# Side-chain changes in a minibinder against a fungal cupin domain

A tryptophan set in a loop, with a second tryptophan and several tyrosines nearby, marks the binding site on the target, a cupin type-1 domain-containing protein from Pezizomycotina. All structures and changes in binding described here are computed, not measured.

Target sequence: MRLTPLAQLRVSKHNIPACPSALESHFSQVGVVTPQWRYTMYQTSHFHSTSHEVLGISSGSAKLCFGHEDNPGKVVEQVSAGDVVVIPAGVAHRLLDDIEGGFQMVGCYPKGCSWDMCYGSEGEEDKVKGISKVHWFTKDSVYGDEGPVLDV

Starting 70-residue binder: QRRSDEQYDILNKMANKIEARLRRLHSRGLITSSQYRRYESQLFHIMAQQGGDFDVILDALEELWEELNQ

A model of the two together, with the target as the first chain:
Amino acid sequence: MRLTPLAQLRVSKHNIPACPSALESHFSQVGVVTPQWRYTMYQTSHFHSTSHEVLGISSGSAKLCFGHEDNPGKVVEQVSAGDVVVIPAGVAHRLLDDIEGGFQMVGCYPKGCSWDMCYGSEGEEDKVKGISKVHWFTKDSVYGDEGPVLDV
Amino acid sequence: QRRSDEQYDILNKMANKIEARLRRLHSRGLITSSQYRRYESQLFHIMAQQGGDFDVILDALEELWEELNQ
């Protein structure tokens, strides 16, 4: 399993109402990412090789695993409605526990980016090589000219 | 504006039903881990499909559901 350094993973709280439509409106207004879906997180570790991912937690709380569960350097975080998670391209992620039930997120990707699904399987080597070419954020998805993604 | 809150709820309930079925098929040995990952990826692409109308996405979910219940 290939893993990207976790140094750019961000979990932070925000003051936007957590409901999905308010999150979608705010992300669209800032214009750094485009909201694309509302759903939970899959329980199979996966990553995206072509894009970073921004998750606005809209309902409930969950334990999430970043960097793949078999990696000694894995990060386990509890997140809840009102949190934003920034997942770098190449960082594996999965749901460990939907604590109350009903865990839900708004899923977003940088404007102009497409996404893929990778599992660290044989045949993904060219996709993995592409991770280093995914440019980091120049603006924060929630705050614009300031914010956690700019603290690299 | 593509979907209302009700439409998202319908899609998510259908997706949850599909995911539960995939887990059951896998736990019973009726599909391999490789097959499970392929179906899960298919479900993700349906749910995350850019530009899709509600009816198109729901039809795709129903088609996947039918396939899993053969």

On the binder's first helix, Asp5 and Tyr8 meet target Arg38, while Asn12, Ala15 and Asn16 contact target Tyr39. On its second helix, Phe44 lies against target Trp37, Tyr42, His48, Trp115 and Met117. Every mutation is made in the best binder so far, called the parent.

## Design 1

Taken together, Ser33 to Asp and Phe44 to Tyr appear binding-neutral in the prediction. Position 33, on the second helix, makes no lasting target contact in either form. Tyr44 keeps target Tyr42 and Met117 and trades the other partners for target Tyr39. Neither mutation is kept.

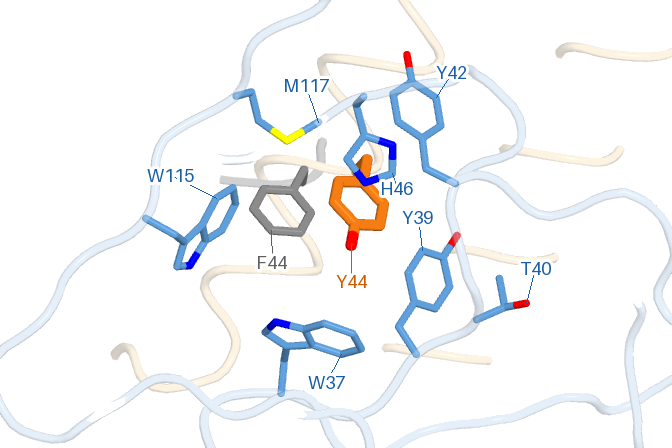
Phe44 to Tyr near target Trp37, Tyr39, Tyr42 and Met117, with the old side chain gray, the new one orange and target residues blue. The close-ups each come from a single predicted structure, whose polar contacts are dashed; the discussion ignores those that don't recur across predictions.

## Design 2

Asn16 to Ile with Glu40 to Gln leaves the binder's predicted hold as it was. Ile16 gives up a hydrogen bond to target Tyr39 and only grazes it. Gln40, like the glutamate, rests on target Tyr42 and hydrogen-bonds to target Thr44, suggesting that the charge is dispensable. The parent stays.

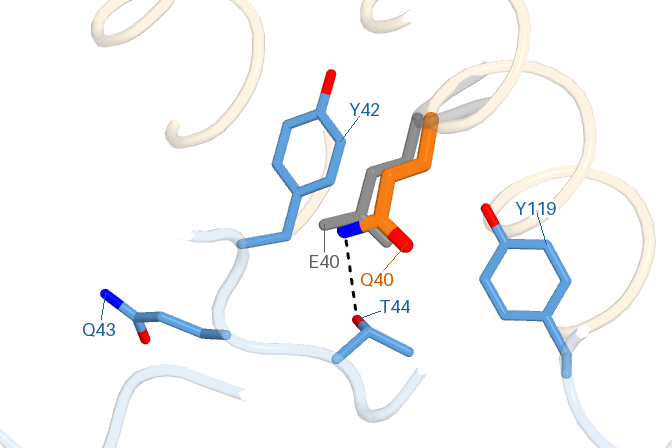
Glu40 to Gln beside target Tyr42 and Thr44.

## Design 3

Under Arg23 to Tyr and Phe44 to Val, the interface is expected to weaken, and the pair is dropped. The binder cannot be placed reliably, so its new contacts are unknown. Losing either Arg23's hydrogen bond to target Gln43 or Phe44's aromatic packing could be responsible.

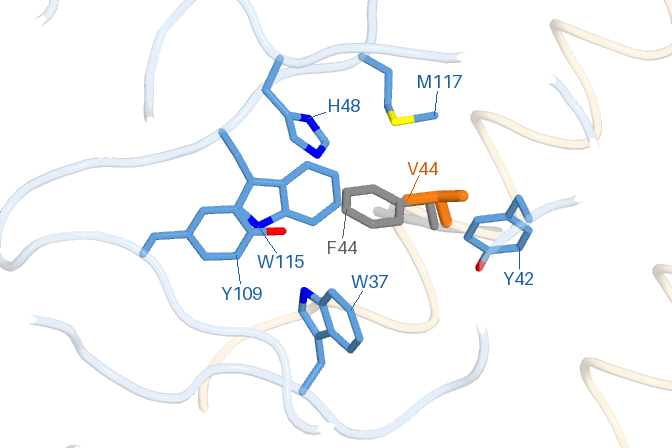
Phe44 to Val among target Trp37, Tyr42 and Trp115.

## Design 4

By the model's reckoning, the variant with Tyr8 to Arg and Phe44 to His binds more weakly than the parent, which stays. Its placement is uncertain. Arg8 might repel target Arg38, on which the tyrosine packs, and histidine offers the aromatic patch a smaller, more polar ring.

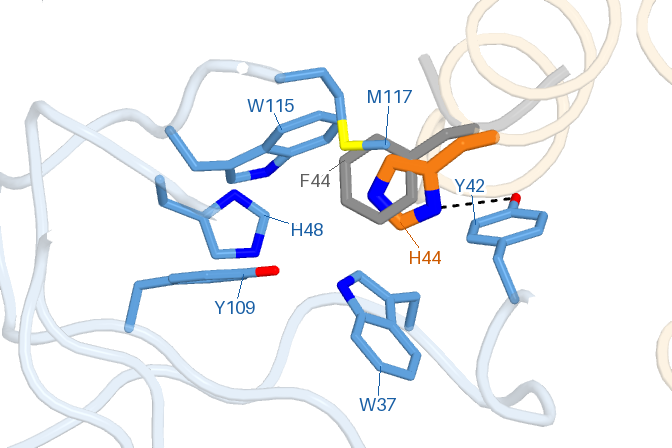
Phe44 to His among target Trp37, Tyr42 and Met117.

## Design 5

In the Arg37 to Asn variant, predicted recognition of the target about equals the parent's. This second-helix position loses its packing on target Thr44 but stays against target Tyr119, adding a backbone hydrogen bond to it. The long, charged side chain seems unnecessary, but the mutation is not kept.

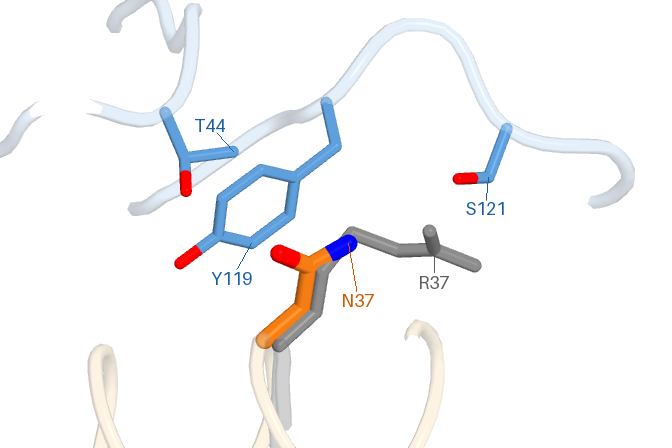
Arg37 to Asn near target Thr44 and Tyr119.

## Design 6

As a pair, Ala15 to Phe and Phe44 to Tyr are predicted to disfavor binding and are discarded. No dependable arrangement of the complex emerges. Since Tyr44 is tolerated in design 1, suspicion falls on Phe15, whose ring may not fit where alanine meets target Tyr39.

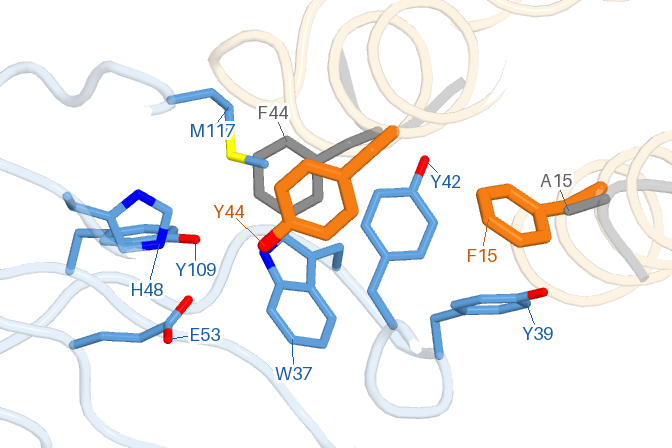
Ala15 to Phe and Phe44 to Tyr with target Trp37, Tyr39 and Tyr42.

## Design 7

Asp5 to Ala with Arg37 to Lys loosens the computed hold on the target, so the parent stays. The new contacts are unresolved. Alanine cannot form Asp5's salt bridge to target Arg38, a plausible cause given that position 37 tolerates asparagine, though the lysine may also contribute.

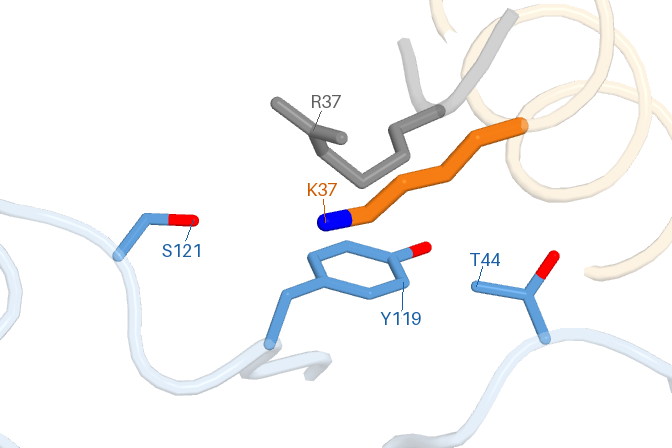
Arg37 to Lys near target Thr44 and Tyr119.

## Design 8

Under Asn16 to Phe and Met47 to Val, the modelled interface becomes neither stronger nor weaker. Phe16 exchanges a hydrogen bond to target Tyr39 for packing on target Tyr39 and Thr40. On the second helix, the shorter Val47 still reaches that tyrosine. Neither mutation is retained.

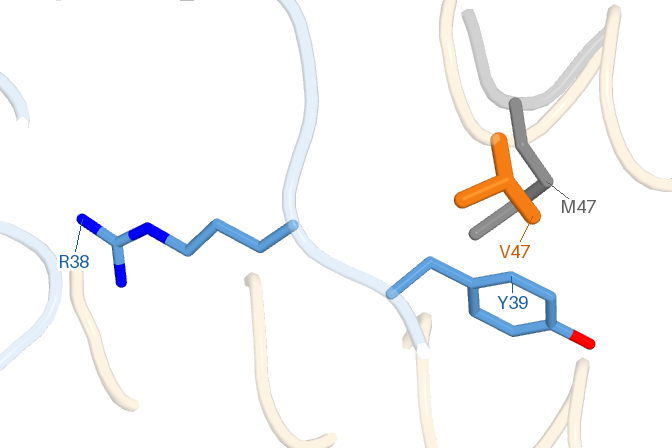
Met47 to Val beside target Arg38 and Tyr39.

## Design 9

The variant with Asn12 to Gln and Ala48 to Gly is computed to bind more strongly than the parent and replaces it. Gln12 still packs on target Tyr39 but hydrogen-bonds to target Gln104 instead of the target Arg38 backbone. Gly48, late in the second helix, only brushes target Trp37 and Trp115, where alanine packs.

Binder Gly51 gains a backbone-to-backbone hydrogen bond with target Gln36, and Phe44 shifts from target Trp115 to target Tyr39 and Met41. Removing the methyl group may let the helix settle differently, but neither mutation is tested alone.

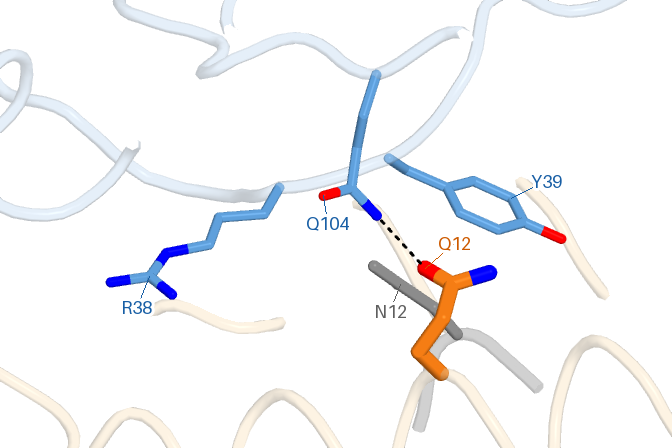
Asn12 to Gln with target Arg38, Tyr39 and Gln104.

## Design 10

With Glu40 to Met and His45 to Phe, predicted recognition improves over the parent, and both are carried forward. These second-helix positions keep their partners, target Tyr42 and Trp115 respectively, and less polar side chains may suit those rings better. Binder Ser41 also gains packing and a hydrogen bond with target Tyr42, while Gln12 loses its bond to target Gln104.

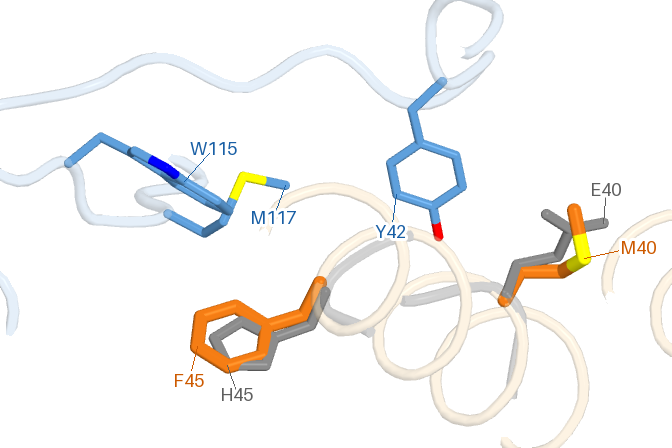
Glu40 to Met and His45 to Phe with target Tyr42, Trp115 and Met117.

## Design 11

Taken together, Tyr8 to Leu and Phe45 to Asn appear to disfavor predicted binding strongly and are rejected. The binder has no trustworthy placement. It loses one ring that packs on target Arg38 and another that packs on target Trp115, and either loss could matter.

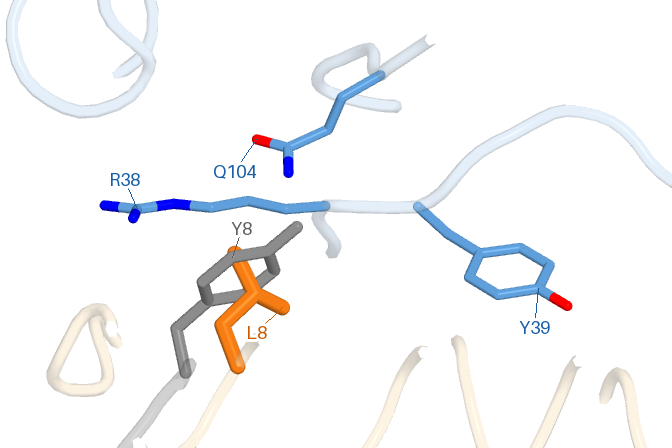
Tyr8 to Leu near target Arg38 and Tyr39.

## Design 12

Ser41 to Asp tightens the binder's predicted hold and gives the new parent. Aspartate preserves serine's hydrogen bonds to target Tyr42 and Tyr119 and adds packing on the latter. A carboxylate is a good acceptor for tyrosine hydroxyls, which may explain the gain. Binder Gly48 also acquires a backbone hydrogen bond to target Trp115.

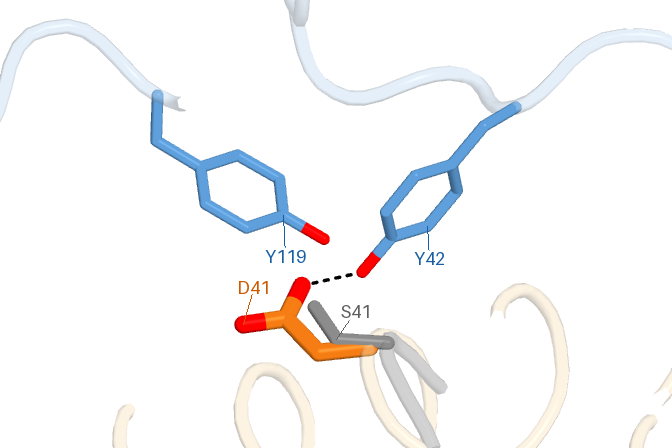
Ser41 to Asp beside target Tyr42 and Tyr119.

## Design 13

Under Phe44 to Trp, the interface is predicted to become far weaker, so phenylalanine stays. Tryptophan retains the packing along target Tyr39 to Tyr42, adds target Trp37 and Trp115, and hydrogen-bonds to the target Thr40 backbone. These gains do not explain the result. Binder Met40 loses contact with target Tyr42, hinting that the larger ring disturbs the fit.

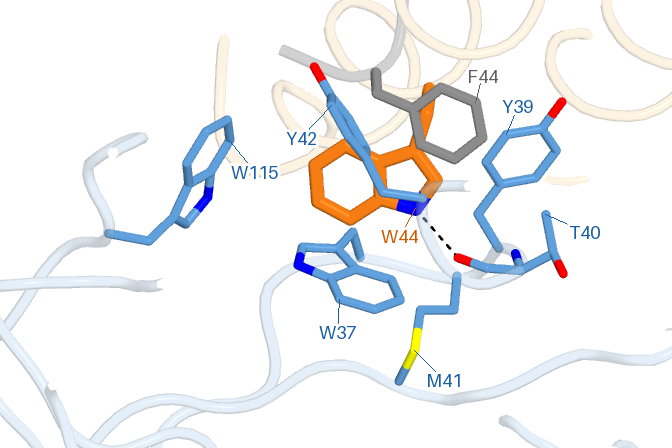
Phe44 to Trp among target Trp37, Tyr39, Thr40, Tyr42 and Trp115.

## Design 14

By the model's reckoning, Asp5 to Glu with Gly51 to Ala gives a stronger binder, which becomes the parent. Glu5 maintains the salt bridge to target Arg38. Ala51, in the loop after the second helix, keeps the backbone bond to target Gln36 and now packs on it too. Either the longer acid or the added methyl group could help.

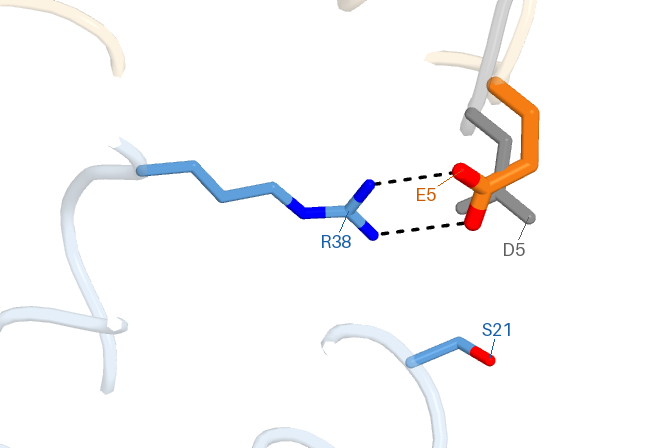
Asp5 to Glu near target Ser21 and Arg38.

## Design 15

In the variant with Tyr8 to Gln and Phe44 to Leu, computed recognition is far poorer, and the parent stands. The bound arrangement is uncertain. Both mutations remove rings, one from target Arg38 and one from target Tyr39 to Tyr42, and their effects cannot be separated.

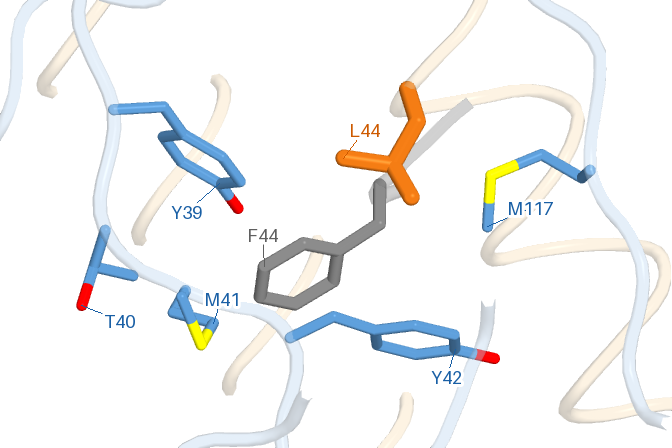
Phe44 to Leu beside target Tyr39, Thr40, Met41 and Tyr42.

## Design 16

In combination, Glu5 to Pro and Phe45 to Tyr are predicted to disfavor binding and are not kept. Proline forfeits the salt bridge to target Arg38 and makes no lasting contact. Tyr45 still packs on target Trp115, so the lost bridge is the likelier cause, although the added hydroxyl may carry a cost.

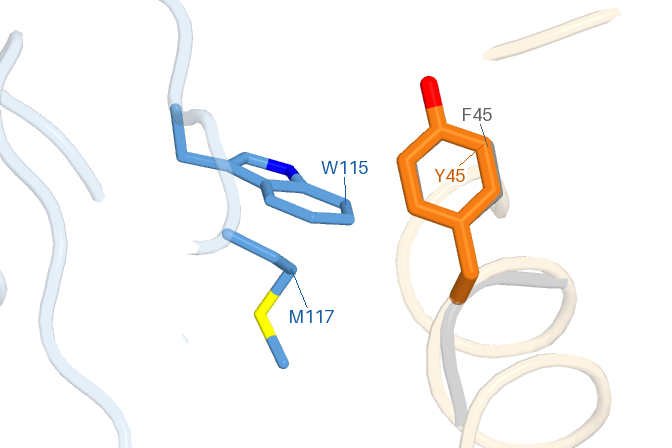
Phe45 to Tyr near target Trp115 and Met117.

## Design 17

Asp41 to Glu with Phe44 to Arg leaves the predicted hold far looser, and the parent is retained. No reliable complex emerges. Arginine would put a charge where phenylalanine packs on target Tyr39 to Tyr42, and the longer acid might disrupt Asp41's hydrogen bonds to target Tyr42.

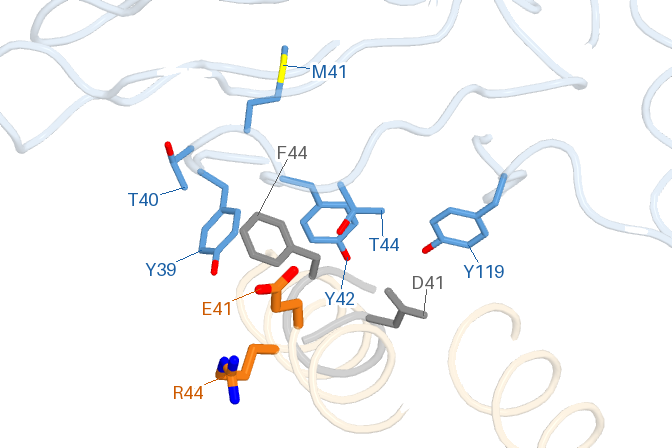
Asp41 to Glu and Phe44 to Arg with target Tyr39, Met41, Tyr42 and Tyr119.

## The best design and what the target favors

Design 14 is the best overall, with a confidently modelled interface and far better predicted binding than the start. It carries Asp5 to Glu, Asn12 to Gln, Glu40 to Met, Ser41 to Asp, His45 to Phe, Ala48 to Gly and Gly51 to Ala.

Final sequence: QRRSEEQYDILQKMANKIEARLRRLHSRGLITSSQYRRYMDQLFFIMGQQAGDFDVILDALEELWEELNQ

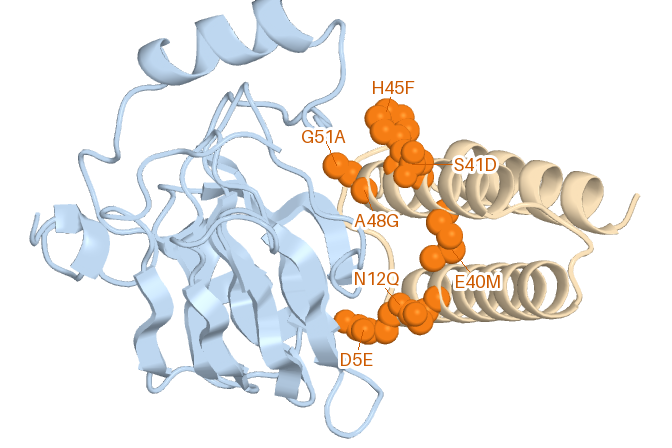
The final complex, with the target pale blue, the binder pale orange and side chains that differ from the start as orange spheres.

On the binder's second helix, the predictions favor Phe44 along target Tyr39 to Tyr42, Asp41 hydrogen-bonding to target Tyr42, and nonpolar Met40 and Phe45 against target Tyr42 and Trp115. On the first helix, they favor an acid at position 5 and Tyr8 against target Arg38, with Gln12 and a small Ala15 at target Tyr39. Small residues at 48 and 51 accompany backbone hydrogen bonds to target Trp115 and Gln36. Most of these preferences rest on paired mutations; only those at 41 and 44 have support from single ones.

Binder positions 16, 33, 37 and 47 tolerate the substitutions tried. The predictions argue against tryptophan at 44, although tyrosine appears tolerated there in the starting binder. Less certainly, they argue against aliphatic, charged or smaller polar residues at 44, bulk at 15, and removing the acid at 5 or the rings at 8 and 45.